Interviewer: The target is bacterial large ribosomal subunit protein uL22: MKTQATARYIRVPASKARLVLDHIRGKSVGESLATLQLAPKAAARLIEKVLRSAIANAEHNHQVRNLDDLRVVKAIADGGPSMKRVSPRAMGRAFFIKHRTSHLTIELSDETPRAESRRAGAR

The starting binder is a nanobody: QLQLVESGGGLVQAGGSMRLSCAASGTFDGIGLGWHRQAPGKQRELVAKIIGSFPLYDDSVKGRFTISRDNTKNTVYLQMNSLKVEDTAVYYCAAEYFLSSGDKYWGQGTQVTVSS

This is the structural model for those sequences.
């Protein structure tokens, strides 16, 4: 069984998010939560919120009873739109601020890890 | 109602060892258990926690402290070796649900004093 959560328009560049997501991909949710809680990066707090949402979805939809039963099988950051804001200033011309965003997806599974869909010829 | 009962604190000589225990009353799944400490005049800080079966340690205690969990007894242990005077603090057991609510619960604390 698989359950996921997605958070869109998160104000973190996808490249920075991927660095943090790489540390949790393939791990149990317990190890992943511990890793995120120790990381000093702002992206780790945002990713932890998405992970907790995925855990809550797993409990609600599938009655998962034990954290050791769940593993992170996907941890993806896709590039979102760049947001340009006009910052008004009393002293003259407005200027533009660019904020990069990303869409974060975390998918959990309660199955023992096997190649999810081994296709012909691979080992 | 969840209750946390800490035990094992006291006075120990520097370089010595001590084992703390925290028993959680009732049945609980999806709870992370851990230890925080607070030295006089300082903020409470994480020492170690165990989430599911995965342990996590603050850098100041890695290699010296070991956290373990006995799920049949809903008990977490903190084995503290090579104790230093800087480890002197009130140690608090904490529990956090991760699967449903994320609620946190604290024990009353146990004093650990490391003499030189």
């Amino acid at each position: 069984m698989k359950t996921q959560a997605t958070a869109r328009y998160i104000r973190v560049p996808a490249s920075k998010a991927r660095l943090v997501l790489d540390h949790i991909r393939g791990k149990s949710v317990g190890e992943s939560l511990a890793t995120l809680q120790l990381a000093p990066k702002a992206a780790a707090r945002l990713i932890e919120k998405v992970l907790r949402s995925a855990i809550a979805n797993a409990e609600h939809n599938h009655q998962v009873r034990n954290l050791d039963d769940l593993r992170v099988v996907k941890a993806i950051a896709d590039g979102g739109p760049s947001m340009k804001r006009v910052s008004p200033r009393a002293m003259g011309r407005a200027f533009f601020i660019k904020h990069r965003t990303s869409h974060l997806t975390i998918e959990l599974s309660d199955e023992t890890p096997r190649a999810e869909s081994r296709r012909a010829g691979a080992r | 109602q969840l209750q946390l009962v800490e035990s094992g604190g006291g006075l120990v000589q520097a370089g010595g060892s001590m084992r703390l225990s925290c028993a959680a009353s009732g049945t609980f799944d999806g709870i992370g258990l851990g230890w925080h400490r607070q030295a006089p005049g300082k903020q409470r800080e994480l020492v170690a926690k165990i989430i599911g079966s995965f342990p996590l340690y603050d850098d100041s205690v890695k290699g010296r402290f070991t956290i373990s969990r006995d799920n049949t007894k809903n008990t977490v242990y903190l084995q503290m070796n090579s104790l230093k005077v800087e480890d002197t603090a009130v140690y608090y057991c904490a529990a956090e649900y991760f699967l449903s609510s994320g609620d946190k619960y604290w024990g009353q604390g146990t004093q650990v004093t490391v003499s030189s």

Where do they meet?

Designer: On a mostly helical surface. Numbering runs sequentially along each chain, not by an antibody scheme. The binder's CDR2 loop covers target G30, L33 and A34 and hydrogen-bonds to Q37 and D68, while CDR3 reaches target L33, R52 and L67. None of these binders has been made or tested; structures and binding effects alike are predictions.

Interviewer: Binder I31 in CDR1 has no steady contact, L56 touches target A34, Y97 grazes R52, and F98 rests on L33 and L67. What affinity change is expected from I31Y, L56I, Y97R and F98I?

Designer: A predicted increase, making this the running best. R97 forms a salt bridge with target E59, I98 adds I55, I56 adds L38, and Y31 brushes L67. Charge pairing and broader hydrophobic contact may both help, but no mutation is isolated.

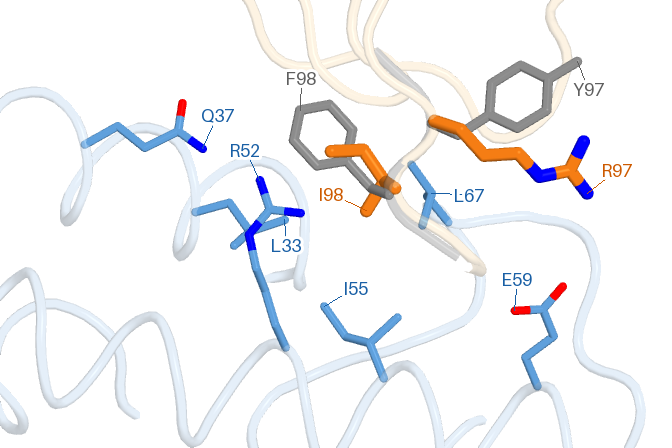
Binder F98I and Y97R, old side chains gray and new ones orange, with target residues including L33, I55 and E59 in blue. The close-ups each come from a single predicted structure, whose polar contacts are dashed; only those that persist from model to model count as bonds in the text.

Interviewer: Binder F54 lies against target E31 and A34, R97 and the S100 backbone bond to E59, and I98 contacts L33, I55 and L67. What would you anticipate from F54R, R97N, I98V and S100P?

Designer: A large decline in predicted binding, with no reliable placement on the target. Losing the aromatic ring or the salt bridge could contribute.

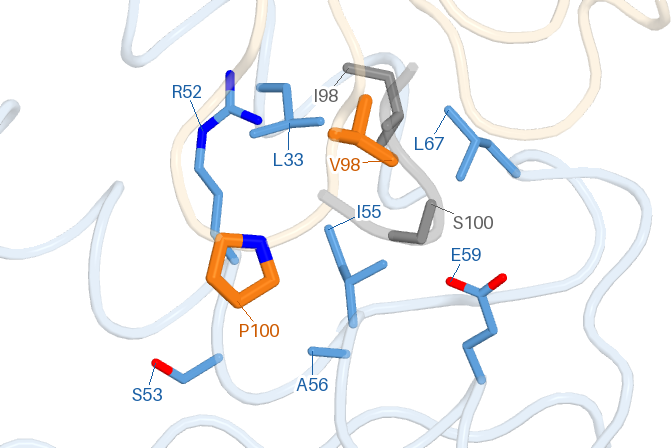
Binder I98V and S100P near target L33, R52, I55 and E59.

Interviewer: Is F54R alone, replacing that ring beside target E31 and A34, tighter or looser than the running best?

Designer: Far looser in the prediction, again without a convincing pose. This mutation is enough to do the damage. Despite the acidic target E31 nearby, the spot seems to prefer a ring to a flexible cation.

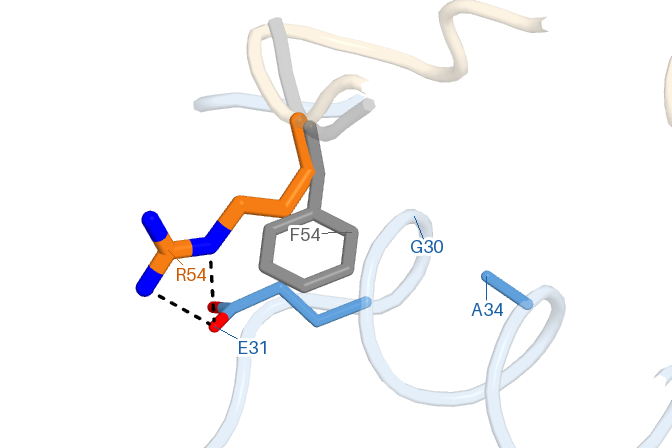
Binder F54R near target G30, E31 and A34.

Interviewer: What affinity change is expected from F54Y, at the same spot?

Designer: None to speak of is predicted, so F54 stays. Tyrosine keeps target E31 and A34 and adds G30, suggesting that the ring does the work and the hydroxyl is tolerated.

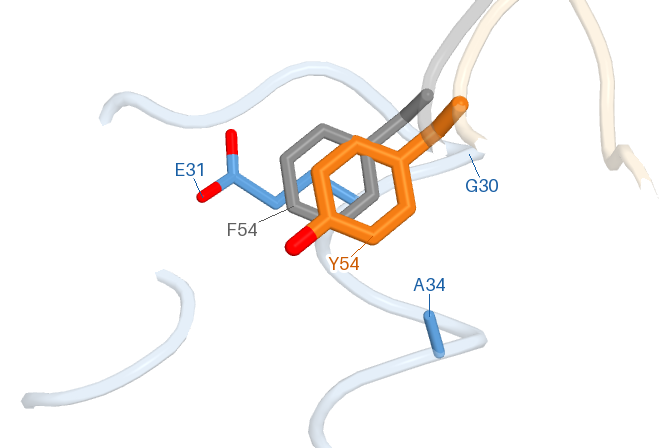
Binder F54Y near target G30, E31 and A34.

Interviewer: Binder Y31 skims target L67, and I51 covers target G30, L33 and A34. What would you anticipate from Y31L with I51V?

Designer: A steep predicted decline, with no trustworthy pose. Valine is a carbon smaller and may underfill that patch, though Y31L could also be responsible.

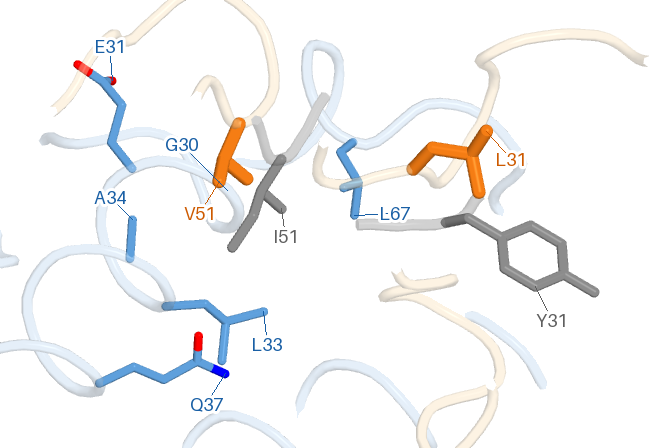
Binder I51V and Y31L near target G30, L33, A34 and L67.

Interviewer: Binder L99 in CDR3 leans on target E59, R65 and L67, and F54 on E31 and A34. Is the variant with F54Y and L99D tighter or looser?

Designer: Much tighter, as modelled, and it becomes the running best. Y54 keeps those contacts, but the pose shifts. D99 meets target I55 and A56 and makes a backbone hydrogen bond to R52. Binder D29 gains target N66 and L67, while binder S53 releases D68. Since F54Y alone is neutral, L99D is the likely cause, perhaps through repositioning, since its charge sits unfavorably near target E59.

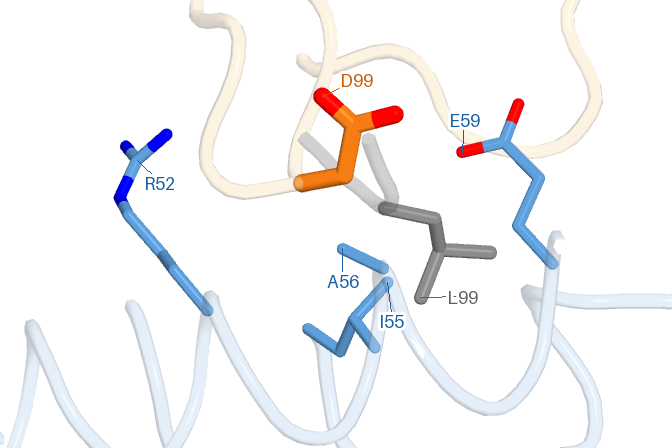
Binder L99D near target R52, I55, A56 and E59, with the old binder laid onto the new pose.

Interviewer: Binder E96 now grazes target R52, while S100 lies against that arginine, bonded backbone to backbone. What affinity change is expected from E96W with S100E?

Designer: A large predicted decrease, leaving the pose uncertain. Both side chains grow, which might crowd CDR3 around target R52.

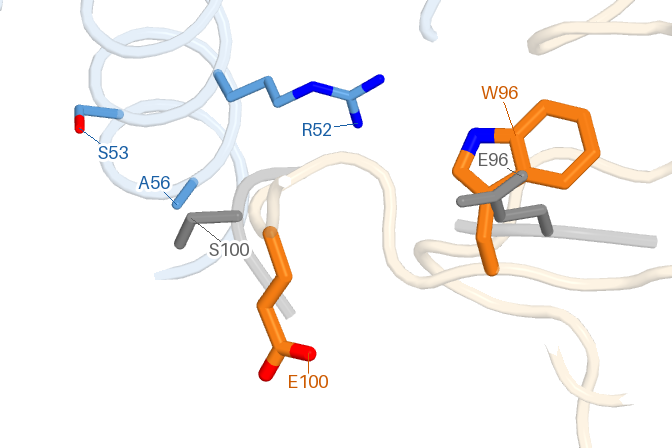
Binder S100E and E96W near target R52, S53 and A56.

Interviewer: Binder I51 sits on target G30, L33 and A34. E96, R97 and S100 meet target R52, and R97 also pairs with E59. What would you anticipate from I51N, E96Q, R97H and S100I?

Designer: A sharp decline in computed binding, and no dependable complex. Plausibly a polar asparagine suits the hydrophobic patch poorly, and a mostly neutral histidine cannot sustain the salt bridge.

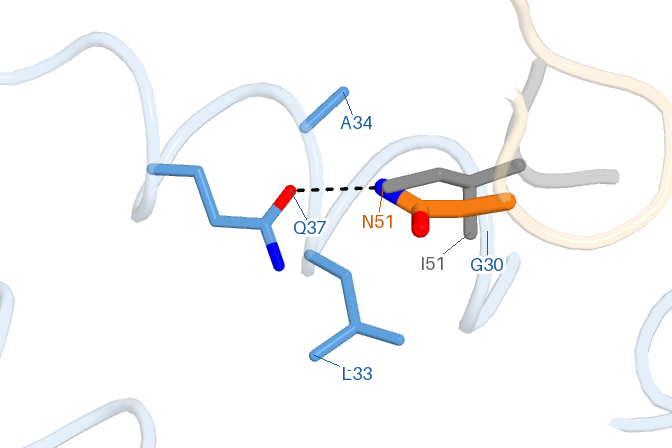
Binder I51N near target G30, L33, A34 and Q37.

Interviewer: Binder D29 touches target N66 and L67 and bonds to the backbone of L67 and D68, while I98 contacts L33 and I55. Is D29G with I98R tighter or looser?

Designer: Far looser by prediction, with no settled pose. Glycine removes a hydrogen-bonding side chain, and arginine brings charge to a nonpolar surface. Either might explain it.

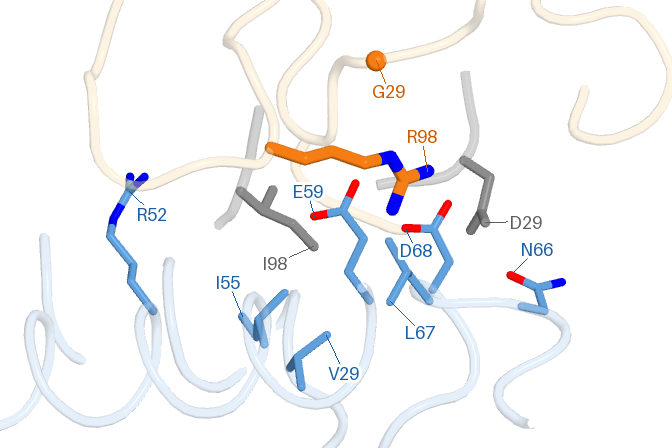
Binder I98R and D29G near target I55, N66, L67 and D68, with the variant laid onto the earlier pose.

Interviewer: Binder G30 in CDR1 makes a backbone hydrogen bond to target D68, as S100 does to R52. What affinity change is expected from G30F with S100P?

Designer: A predicted increase, and both carry forward. F30 spreads across target I55, E59, V64, R65 and L67, and P100 rests on target R52 and S53. Binder S53 regains target D68, while binder D29 lets go of N66 and L67. The ring probably buries surface that glycine cannot, and proline may stiffen CDR3, but their shares are unknown.

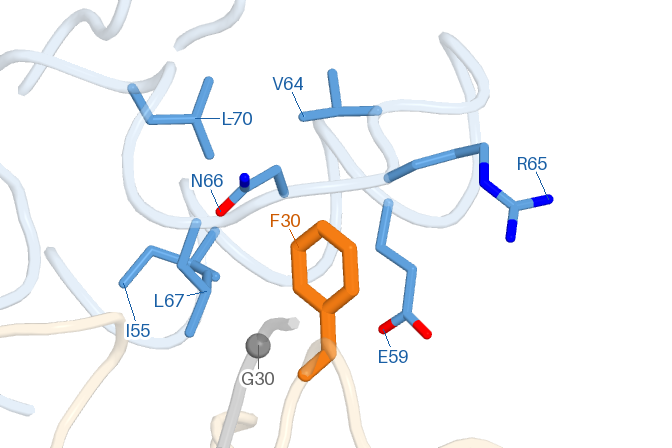
Binder G30F near target I55, E59, V64, R65 and L67.

Interviewer: Binder K49 and S53 hydrogen-bond to target Q37 and D68 respectively, I56 touches A34, and P100 meets target R52 and S53. What would you anticipate from K49S, S53K, I56M and P100Q?

Designer: A large predicted decline. S49 loses target Q37, K53 still touches D68 but bonds only through backbone, and Q100 just skims R52. M56 adds target L38, which apparently cannot offset the lost hydrogen bonds and packing.

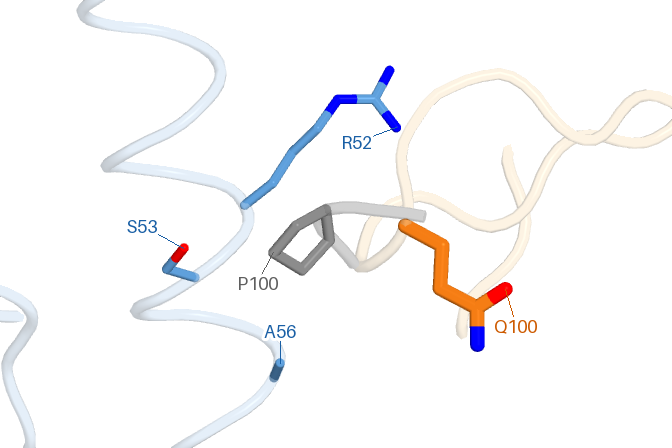
Binder P100Q near target R52, S53 and A56.

Interviewer: Binder I51 contacts target G30 and L33. Target R52 has a salt bridge to binder E96, a backbone bond with D99, and contact with P100. Are I51S, E96Y, D99M and P100Y together tighter or looser?

Designer: Much looser, as computed, with no credible pose. Giving up hydrophobic cover and a charge pair together is a plausible reason.

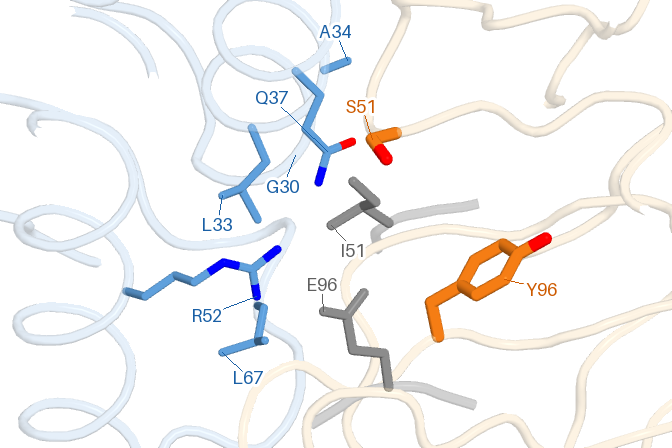
Binder I51S and E96Y near target G30, L33, A34 and R52.

Interviewer: Binder G32 in CDR1 has no lasting target contact. What affinity change is expected from G32I?

Designer: A predicted increase, giving a new running best. I32 only brushes target Q37 and R52, but binder I51 regains target A34 and I98 regains L67. The benefit may be indirect, with isoleucine supporting the neighboring loops.

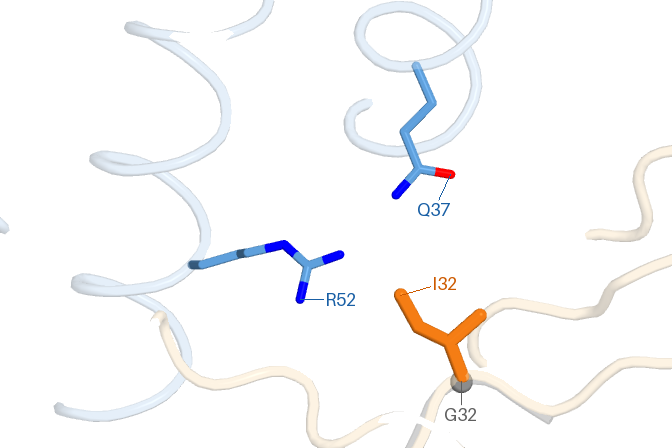
Binder G32I near target Q37 and R52.

Interviewer: Binder I32 has those light contacts, and R97 bonds to target R52 and E59. What would you anticipate from I32E with R97Y?

Designer: A severe predicted decline, with the placement unresolved. Tyrosine cannot form the salt bridge, and glutamate may be a poor substitute for a nonpolar support.

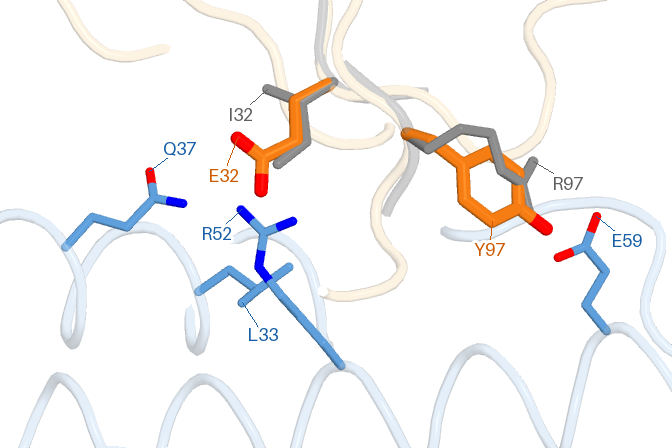
Binder I32E and R97Y near target Q37, R52 and E59, with the variant laid onto the earlier pose.

Interviewer: Binder I98 nestles against target L33, I55 and L67, while D99 grazes R52 and A56. Is I98T with D99L tighter or looser?

Designer: Looser, the prediction says. T98 keeps only target L67, and L99 makes a backbone bond to R52. The smaller, polar threonine probably sacrifices hydrophobic contact, though restoring leucine may also cost something.

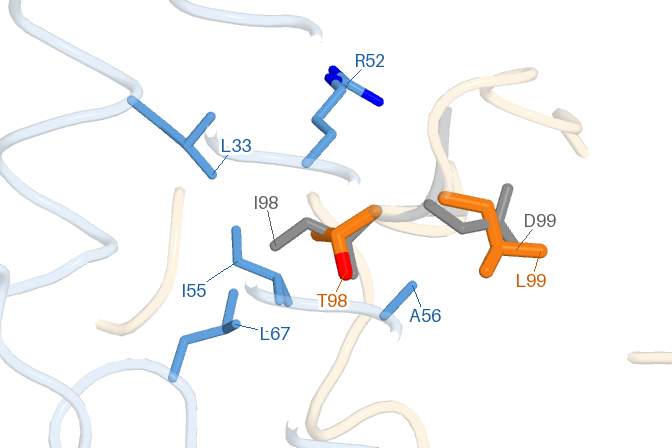
Binder I98T and D99L near target L33, R52, I55 and L67.

Interviewer: Binder I51 covers target G30, L33 and A34. More lightly, D29 touches target R65 and L67, G52 touches L67 and D68, and D99 touches R52 and A56. What affinity change is expected from D29M, I51L, G52A and D99N?

Designer: Essentially none is predicted, so the running best stands. L51 covers the same patch, M29 meets target R65 and N66, A52 meets L67, and N99 makes a backbone bond to R52. Binder I98 trades target L67 for R52, which P100 loses. Gains and losses may cancel.

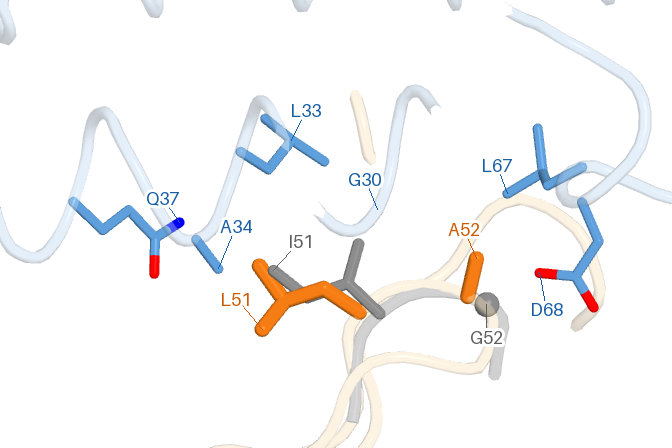
Binder I51L and G52A near target L33, A34, L67 and D68.

Interviewer: Binder I32 skims target Q37 and R52, and I56 rests on A34. What would you anticipate from I32P with I56A?

Designer: A decline in predicted binding. P32 has no steady contact, and A56 scarcely reaches target A34. Binder R97 loses its salt bridge, and I98 moves from target L33 and L67 toward R52 and A56. That fits a supporting role for I32, without separating the mutations.

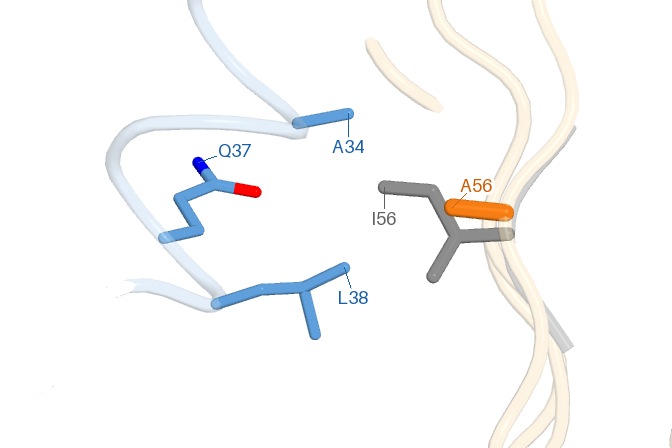
Binder I56A near target A34, Q37 and L38.

Interviewer: Which design comes out best overall?

Designer: The G32I variant, predicted to bind far better than the start. It carries G30F, I31Y, G32I, F54Y, L56I, Y97R, F98I, L99D and S100P: QLQLVESGGGLVQAGGSMRLSCAASGTFDFYILGWHRQAPGKQRELVAKIIGSYPIYDDSVKGRFTISRDNTKNTVYLQMNSLKVEDTAVYYCAAERIDPSGDKYWGQGTQVTVSS

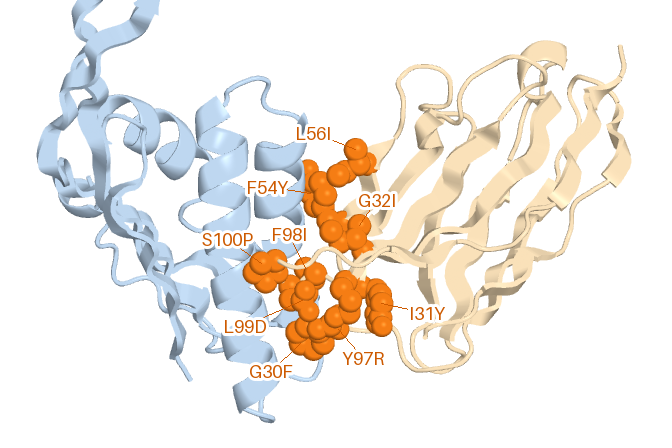
The final complex, target pale blue and binder pale orange, with side chains that differ from the start as orange spheres.

Interviewer: What does this target want from a binder?

Designer: The predictions favor hydrophobic cover combined with matched polar contacts. Binder F30 and I98 cover target I55 and L67. Around target L33 and A34, the preference is for isoleucine or perhaps leucine at binder position 51, an aromatic ring at 54, and a sizable aliphatic residue at 56. Binder E96 and R97 pair with target R52 and E59, while binder K49 and S53 hydrogen-bond to target Q37 and D68. Binder I32 and D99 seem to help through positioning, though the charge at 99 may be dispensable.

The clearest thing to avoid is arginine at binder position 54. Less certainly, because those mutations come in groups, the predictions disfavor smaller or polar residues at 51 and 98, and replacements that remove the salt bridges or the side-chain hydrogen bonds of CDR2.